# Two Helices on a PfpI-Family Protease: Reading a Minibinder Interface

The target is a bacterial intracellular protease of the PfpI family; the chain used here may be only one domain of it.

Target sequence: MAQRILIICGDYVEDYELMVPFQALQAMGYTVDAVCPGKLAGEQVKTAIHDFEGAQTYSEKPGHNFTLNASFDHIDAANYQALLVPGGRAPEYLRLDAQVLRLVRHFADAGKPIAAICHGAQLLAAADVIRGRKVSAYPACAPEVRLAGAEYMEIAMTAAVTDGRLVTAPAWPAHPAWLAQFAAVLGAP

The site is mostly helical. One stretch runs from Asp15 to Met28, and a second, from Trp172 to Ala180, lies beside it. Loop residues Glu53, His64, Asn65, Met157 and Thr158 line the edges. The surface is largely greasy (Met19, Val20, Ala24, Met28, Pro173, Pro176, Leu179), with polar or charged spots at Asp15, Gln23, Glu53 and His64.

The binder is a 66-residue minibinder that meets this site with two helices and the loop between them.

Starting sequence: MSPDQAFLRLFLLGIKKSENREYFAEIAIRYQWYLYRHGQIDSEEFGYNLGEIFEVFAEDFRDFRR

The two are predicted to dock like this:
């Protein structure tokens, strides 16, 4: 039976950070479901593309949007072996949702693999599942990561860090390293 | 094979079989451009990888020569 990976997202999730792991993990042989609170399979999530060049922080432009393949209210977290949390703006309000926080804690408490990228660390911080861990994230998230009790890892935008079964990275330029490390933690599909 | 090369192969597969061929080509090109601009691949590797992306993306173009 193939390992099942859950992706939690929302409106204005980073475009590449949702679509790329969704497609790449399936191509590697995993089963991948993407859900958004309040939406059904077949509904779209608005996305935005982040640009990290030439400014004090990122800028964004409209992305390609994403069609969900599963419904948040219909999933059972027990049926998933791993969680993946993309970045963008969605984590800033997803972290306010108690059901989402309970979902994140399920994976952390069960010792299941978790991948997070960019602003996805904001969700992990709010769920209080990174205390004592080594974590990468979009660099502007470093204060929030530290306040949640983690060691923020200053690494190249193309790099990723694995701490046990937690795999984190700064932004979409890191996708090759991040997904390779996550696949190593997941093991065979 | 390196993570970057493995990832490129996955994108090439996505271009071949995806309803979103243009989208996957765009992402693949942007990854190669980022790597080149930040010194992680040289111009020869960049050009070679773009050639692979273009060749896969333009497969149907050859059929119009008839």
């Amino acid at each position: 039976m193939a390992q099942r990976i859950l992706i939690i997202c929302g409106d204005y999730v980073e475009d590449y950070e949702l679509m790329v792991p969704f497609q790449a993990l399936q191509a590697m042989g995993y089963t991948v479901d993407a859900v958004c609170p309040g939406k059904l399979a077949g509904e779209q999530v608005k996305t935005a593309i982040h640009d990290f060049e030439g400014a004090q922080t990122y800028s964004e432009k409209p992305g390609h949007n994403f069609t969900l393949n599963a419904s948040f209210d219909h999933i059972d977290a027990a049926n998933y072996q791993a969680l993946l949390v993309p970045g963008g703006r969605a984590p800033e309000y997803l972290r306010l949702d108690a059901q989402v926080l309970r979902l994140v804690r399920h994976f952390a408490d069960a010792g299941k693999p978790i991948a997070a990228i960019c602003h996805g660390a904001q969700l992990l911080a709010a769920a209080d599942v990174i205390r004592g861990r080594k974590v990468s994230a979009y660099p502007a998230c470093a204060p929030e990561v530290r306040l949640a009790g983690a060691e923020y890892m200053e690494i190249a935008m193309t790099a990723a860090v694995t701490d046990g079964r937690l795999v984190t990275a700064p932004a979409w330029p890191a996708h090759p390293a991040w997904l390779a490390q996550f696949a190593a933690v997941l093991g065979a599909p | 094979m390196s993570p970057d090369q493995a990832f490129l192969r996955l994108f090439l597969l996505g271009i071949k079989k995806s309803e979103n061929r243009e989208y996957f080509a765009e992402i693949a090109i942007r990854y190669q451009w980022y790597l080149y601009r930040h010194g992680q691949i040289d111009s020869e590797e960049f050009g070679y990888n773009l050639g692979e992306i273009f060749e896969v993306f333009a497969e149907d173009f050859r059929d119009f020569r008839r």

Everything below is computed: the structures are models, and a structure predictor's score for the interface, not a laboratory assay, decides how each design is judged. Whether any of them binds in reality is unknown.

## Helix 1 and the middle of helix 2

The first design carried p.Ala6Trp. Ala6, near the start of the binder's helix 1, had no steady contact with the target. The mutation is predicted to be beneficial, and this design became the parent. Trp6 packed against the target's Met28, Leu179 and Ala180, while the binder's Pro3 let go of Ala180. The likely gain is a large aromatic surface covering greasy residues that Ala was too small to reach.

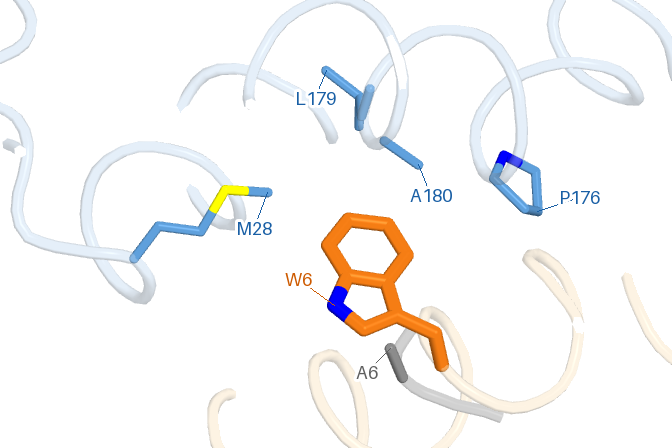
The p.Ala6Trp mutation beside the target's Met28, Pro176, Leu179 and Ala180, with the old side chain in gray, the new one in orange and target residues in blue. Each close-up shows one of several predicted models, with close polar atoms joined by dashes; the text follows the consensus of the predictions, so the two can differ.

The next design changed three helix 2 residues: p.Arg30Met, p.Tyr31Ser and p.Tyr34Val. In the parent, Arg30 hydrogen-bonded to the target's Tyr16, packed on Tyr16 and Trp172, and paired with the negative charge of Asp51. Tyr31 packed on Trp172 and His175 and hydrogen-bonded to His175 and to the backbone of Trp172. Tyr34 packed on Thr158 and Pro173. Together the mutations are predicted to be strongly deleterious, and the parent stayed. The model no longer placed the binder reliably, so there are no new contacts to read. Losing two aromatic rings and a charge at once may be the cause, but the three changes cannot be separated.

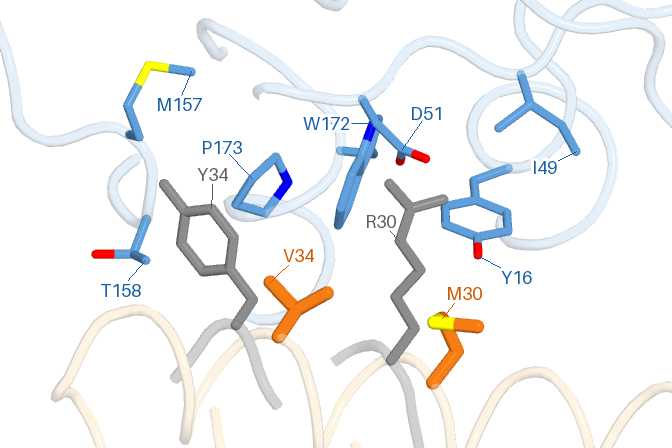
The p.Arg30Met and p.Tyr34Val mutations near the target's Tyr16, Asp51, Thr158, Trp172 and Pro173.

Back on helix 1, p.Phe7Val was tested alone. Phe7 packed on the target's Val20, His175, Pro176 and Leu179, touching both target helices. The modelled interaction gets much weaker, and the mutation was dropped. No dependable pose came back. Val is much smaller than Phe, so it probably cannot fill the same space.

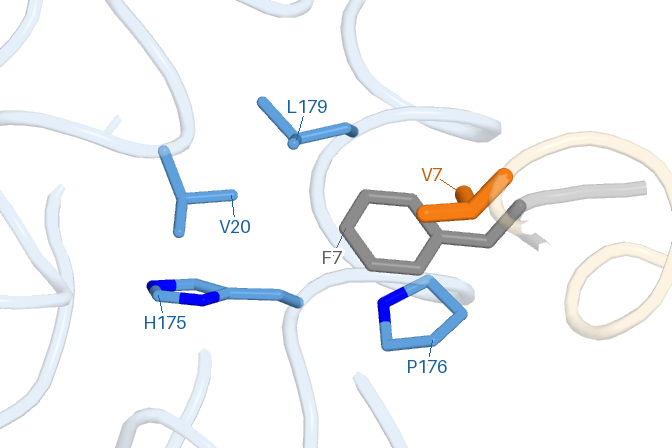
The p.Phe7Val mutation among the target's Val20, His175, Pro176 and Leu179.

## Across both helices

Another design combined p.Pro3Ala, p.Phe11Leu and p.Tyr34Phe. Pro3 rested on the target's Pro176, Phe11 on Val20, and Tyr34 on Thr158 and Pro173. This design is expected to be a weaker binder than the parent, which was kept. Ala3 and Phe34 held their predecessors' contacts, and the binder's Tyr31 gained Pro173. However, Leu11 had no steady partner, and the binder's Leu10 lost Met28. The smaller side chain at position 11 may be part of the problem, though the trio was only tested together.

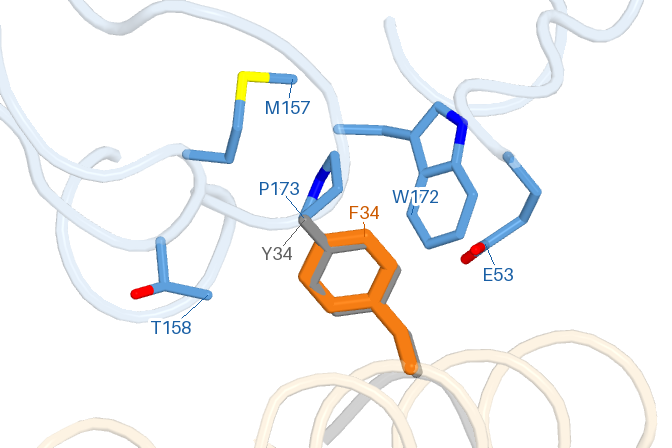
The p.Tyr34Phe mutation near the target's Thr158, Trp172 and Pro173.

Then came p.Asp4Phe, p.Leu10Tyr and p.Asn20Trp. Leu10 packed on the target's Ala24 and Met28. Asp4 made only slight contact with Pro176, as did Asn20, in the loop, with Met19. Predicted affinity is far lower, and the parent stood. With no trustworthy pose, the contacts cannot say which change did the damage; a bulky ring at position 10 may not fit, but that is only a guess.

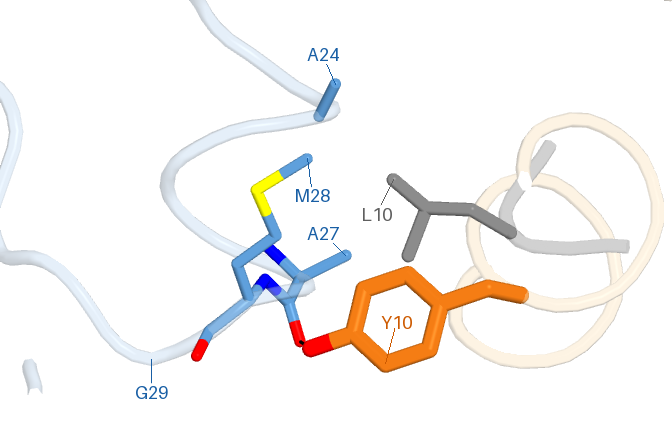
The p.Leu10Tyr mutation near the target's Ala24, Ala27 and Met28.

The following design joined p.Leu10Ile, p.Tyr23His and p.Tyr31Phe. In the parent, Tyr23, at the start of helix 2, hydrogen-bonded to the target's Asp15 and packed on Met19 and His64. Leu10 and Tyr31 had the contacts already described. The combination is predicted to be helpful and became the new parent. Ile10 kept Ala24 and Met28. His23 kept the bond to Asp15 and also packed against it. Phe31 gave up the hydrogen bonds but packed on Trp172, Pro173 and Pro176, a greasy group that may suit a ring without a hydroxyl. Nearby, binder residues Phe11, Leu13 and Ile15 all gained contact with Gln23, while Gln40 lost its hydrogen bond to Thr158.

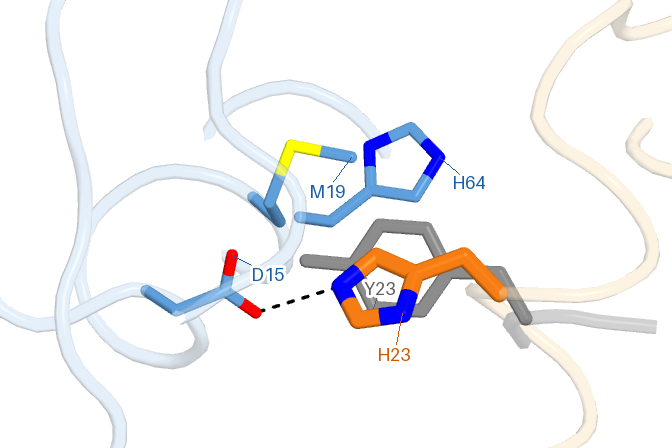
The p.Tyr23His mutation beside the target's Asp15, Met19 and His64.

Three more changes were then made: p.Arg9Met, p.Phe11Met and p.Arg30His. Arg9 had no steady contact. Phe11 packed on the target's Val20 and Gln23 and bonded to Gln23 through its backbone. Arg30 hydrogen-bonded to Tyr16 and packed on Tyr16 and Trp172. The design is expected to be a stronger binder, and it replaced the parent. Met9 still touched nothing steadily, and Met11 kept only Val20. His30 kept all of Arg30's contacts, perhaps because its flat ring suits two aromatic neighbors. Elsewhere, binder residues His23 and Glu26 gained hydrogen bonds to His64 and Trp6 gained Pro176, while Phe7 lost Leu179, Ile10 lost Met28 and Leu13 lost Gln23.

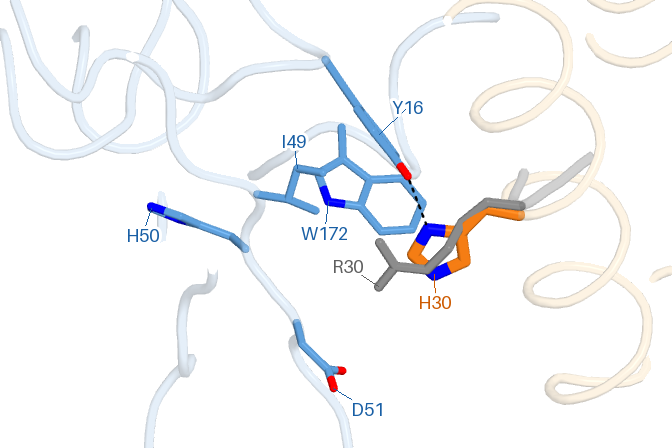
The p.Arg30His mutation near the target's Tyr16, Asp51 and Trp172.

## The loop and the start of helix 2

The next design held p.Asp4Asn, p.Gly14Ala and p.Phe24Leu. Phe24 packed on the target's Met19 and Gln23, whereas Asp4 and Gly14 only brushed Pro176 and Gln23. As a set, the mutations are predicted to be very harmful, and the parent was retained. The binder had no reliable placement, and nothing in the parent's contacts explains so large a drop or singles out one change.

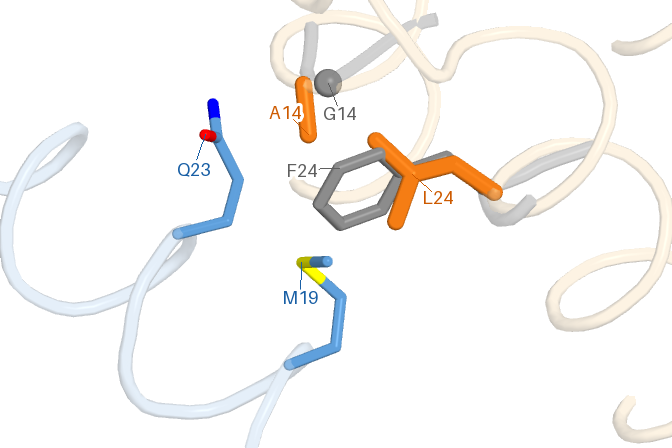
The p.Phe24Leu and p.Gly14Ala mutations laid onto the earlier design's pose, near the target's Met19 and Gln23.

A single change, p.His23Met, followed. His23 hydrogen-bonded to the target's Asp15 and His64 and packed on Met19 and His64. The mutation is predicted to be deleterious, so His23 stayed. Met23 kept the packing but lost both hydrogen bonds. The likely reason is polarity: Met is a poor partner for an acidic residue. The binder's Ile27 also lost Met19, and its Phe31 lost Trp172.

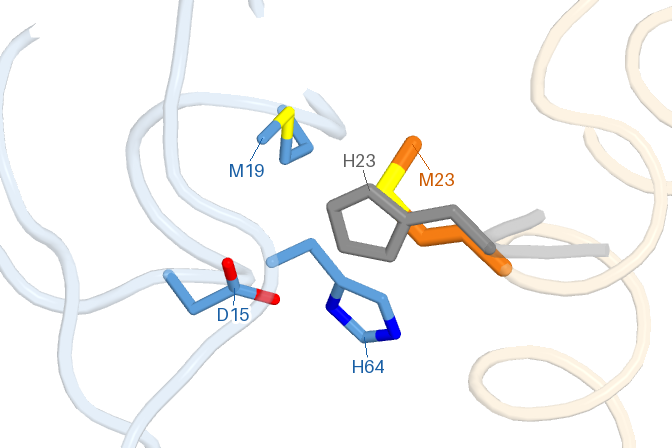
The p.His23Met mutation beside the target's Asp15, Met19 and His64.

Position 23 changed again in a design with p.Pro3Asp, p.His23Tyr and p.Phe24Leu. Pro3 packed on the target's Pro176; His23 and Phe24 had the contacts given above. The modelled interaction gets far weaker, and none of the three was carried forward. No pose could be trusted, so the cause stays open. Tyr had served at position 23 in the starting design, which makes a simple verdict against it unsafe.

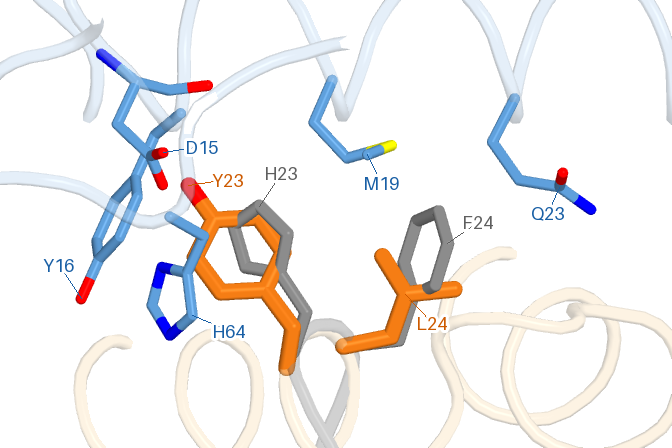
The p.His23Tyr and p.Phe24Leu mutations laid onto the earlier design's pose, near the target's Asp15, Met19, Gln23 and His64.

In the loop, p.Asn20Leu was tried alone. Asn20 made only a light contact with the target's Met19. Even so, the design is expected to be a much weaker binder, and the parent held. The pose was lost, and so slight a contact doesn't explain it. Perhaps the loop itself needs a polar residue here.

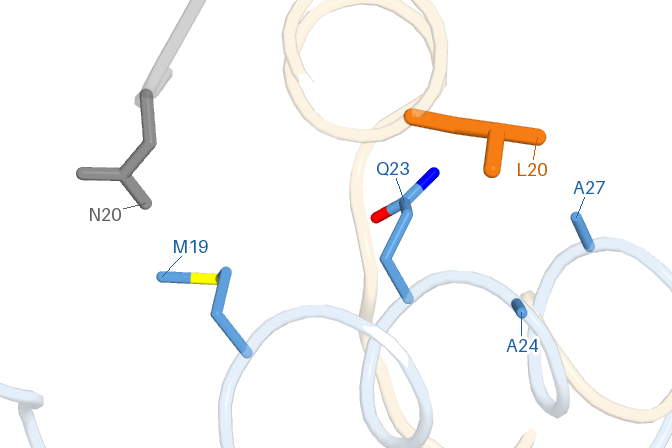
The p.Asn20Leu mutation laid onto the earlier design's pose, near the target's Met19, Gln23, Ala24 and Ala27.

Another trio was p.Pro3Met, p.Ile10Phe and p.Phe24Leu. Pro3 packed on the target's Pro176, Ile10 on Ala24, and Phe24 on Met19 and Gln23. Predicted affinity is much lower, and the parent was unchanged. Again no usable pose emerged. Phe10 may be too large beside Ala24, but its two companions could also be at fault.

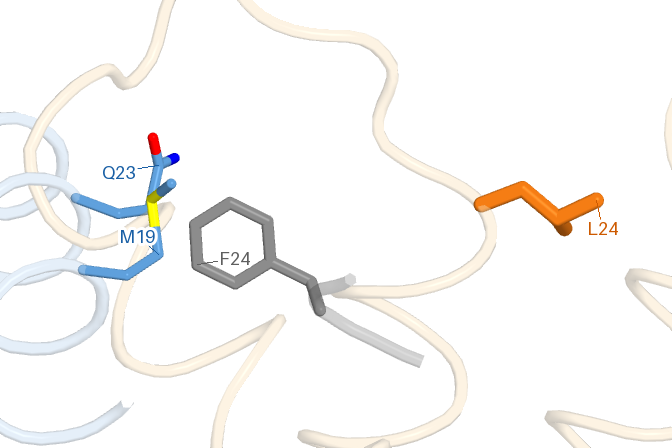
The p.Phe24Leu mutation laid onto the earlier design's pose, near the target's Met19 and Gln23.

## Where the helices meet the greasy center

Phe7 was revisited with p.Phe7Trp. In the current parent it packed on the target's Val20, His175 and Pro176. The larger ring is predicted to be harmful, and Phe7 was kept. Trp7 held all three contacts, but the binder's Ile27 lost Met19. Trp's extra bulk may have disturbed its surroundings.

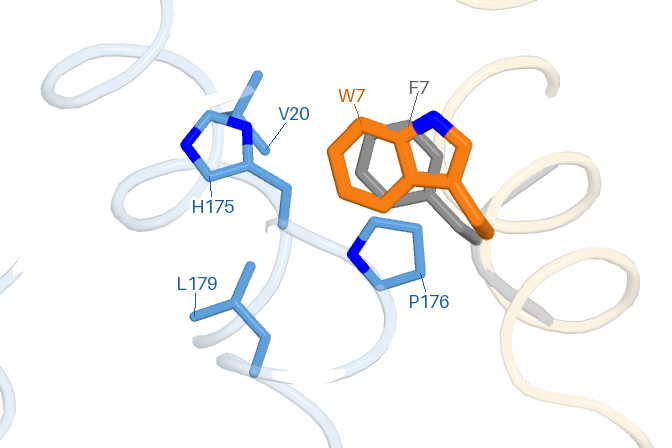
The p.Phe7Trp mutation among the target's Val20, His175, Pro176 and Leu179.

Ile27 itself was tested with p.Ile27Thr. This helix 2 residue packed on the target's Tyr16, Met19 and Val20. The mutation is predicted to be severely deleterious, and it was rejected. Thr27 touched only Tyr16, and the binder's Trp6 lost Pro176. Thr is smaller and more polar, a poor match for Met19 and Val20.

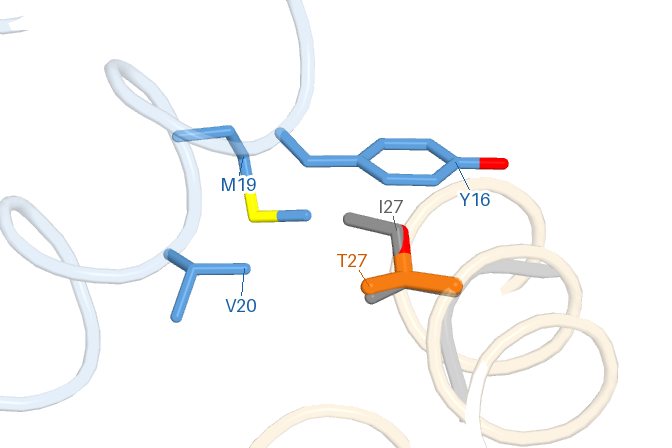
The p.Ile27Thr mutation beside the target's Tyr16, Met19 and Val20.

A further design combined p.Leu13Ile, p.Ile27Arg and p.His38Asn. Leu13 lightly touched the target's Gln23 and Ala27, Ile27 had its three packing partners, and His38 hydrogen-bonded to Glu53. Here too the predicted interaction is far weaker, and the parent remained. Arg27 packed on Tyr16, Val20 and Trp172 and bonded to His175, but lost Met19. Ile13 and Asn38 had no steady contacts, and the binder's His30 lost its bond to Tyr16. A charge placed in a greasy patch is a plausible cost, though not an isolated one.

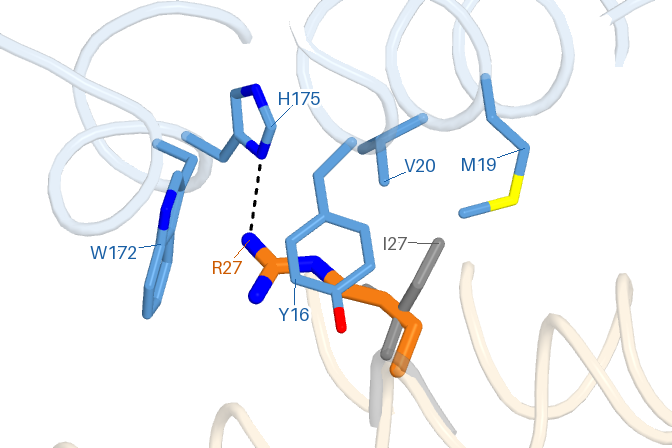
The p.Ile27Arg mutation near the target's Tyr16, Met19, Val20, Trp172 and His175.

## The outer end of helix 1 and the turn

The next design brought together p.Pro3Asp, p.Lys17Arg and p.Phe24Leu. Pro3 packed on the target's Pro176, Lys17 had no steady contact, and Phe24 packed on Met19 and Gln23. This combination is predicted to be beneficial, and it became the new parent. Asp3 packed on Pro176 and Ala177, Arg17 still touched nothing steadily, and Leu24 kept both of Phe24's contacts. The binder's Ser18, in the loop, gained a hydrogen bond to Gln23. Leu is smaller than Phe but still greasy, which may be enough for Met19; the gain can't be assigned to any one change.

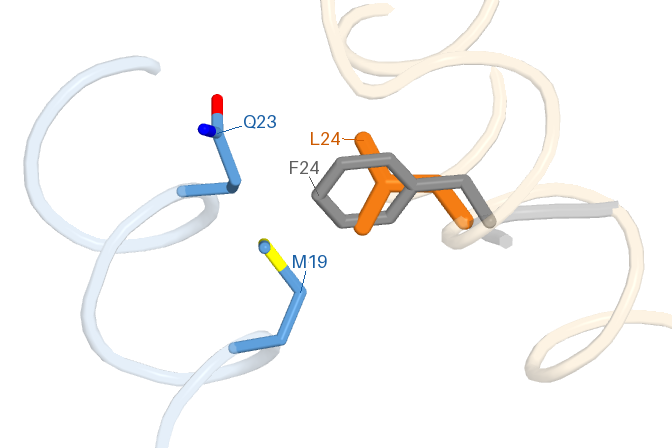
The p.Phe24Leu mutation beside the target's Met19 and Gln23.

That design is the overall best, with a confident modelled interface and a large predicted improvement over the start.

Final sequence: MSDDQWFLMIMLLGIKRSENREHLAEIAIHFQWYLYRHGQIDSEEFGYNLGEIFEVFAEDFRDFRR

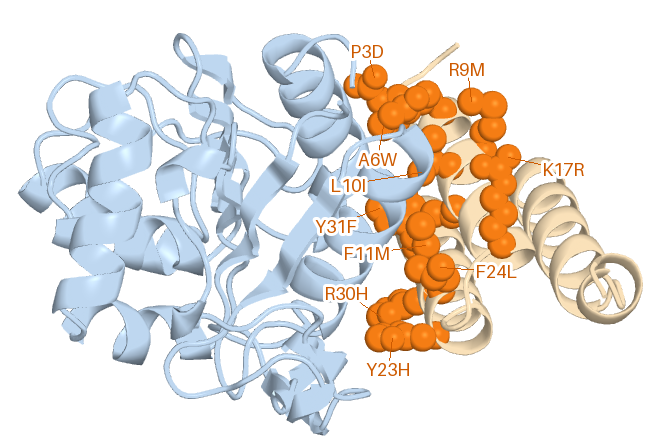
The whole final complex, with the target in pale blue, the binder in pale orange and the side chains that differ from the start as orange spheres.

## What this target wants from a binder

The predictions favor a greasy center with polar contacts around it. On helix 1, position 7 wants Phe: Val and Trp each did worse alone. Trp6 adds cover over the target's Met28, Leu179 and Ala180. Position 10 accepted Leu or Ile beside Ala24, while Tyr and Phe appeared only in failed combinations.

On helix 2, position 27 wants a greasy, mid-sized side chain such as Ile against Tyr16, Met19 and Val20. Thr failed there alone, and Arg failed in company. Position 23 favors a side chain that can hydrogen-bond to Asp15, and His is the best supported. Position 30 worked as Arg or His beside Tyr16 and Trp172, and position 31 as Tyr or Phe against Trp172. Position 24 can be Phe or Leu: Leu appeared in several failures but also in the best design, so its companions matter.

At the edges, the final model pairs the binder's Arg37 and His38 with the target's Glu53, so basic or hydrogen-bonding residues look sensible there. The loop's Asn20 is best left alone, although its contacts don't show why. Above all, the predictions advise against shrinking Phe7, putting polar or charged groups at position 27, or giving up the hydrogen bonds at position 23.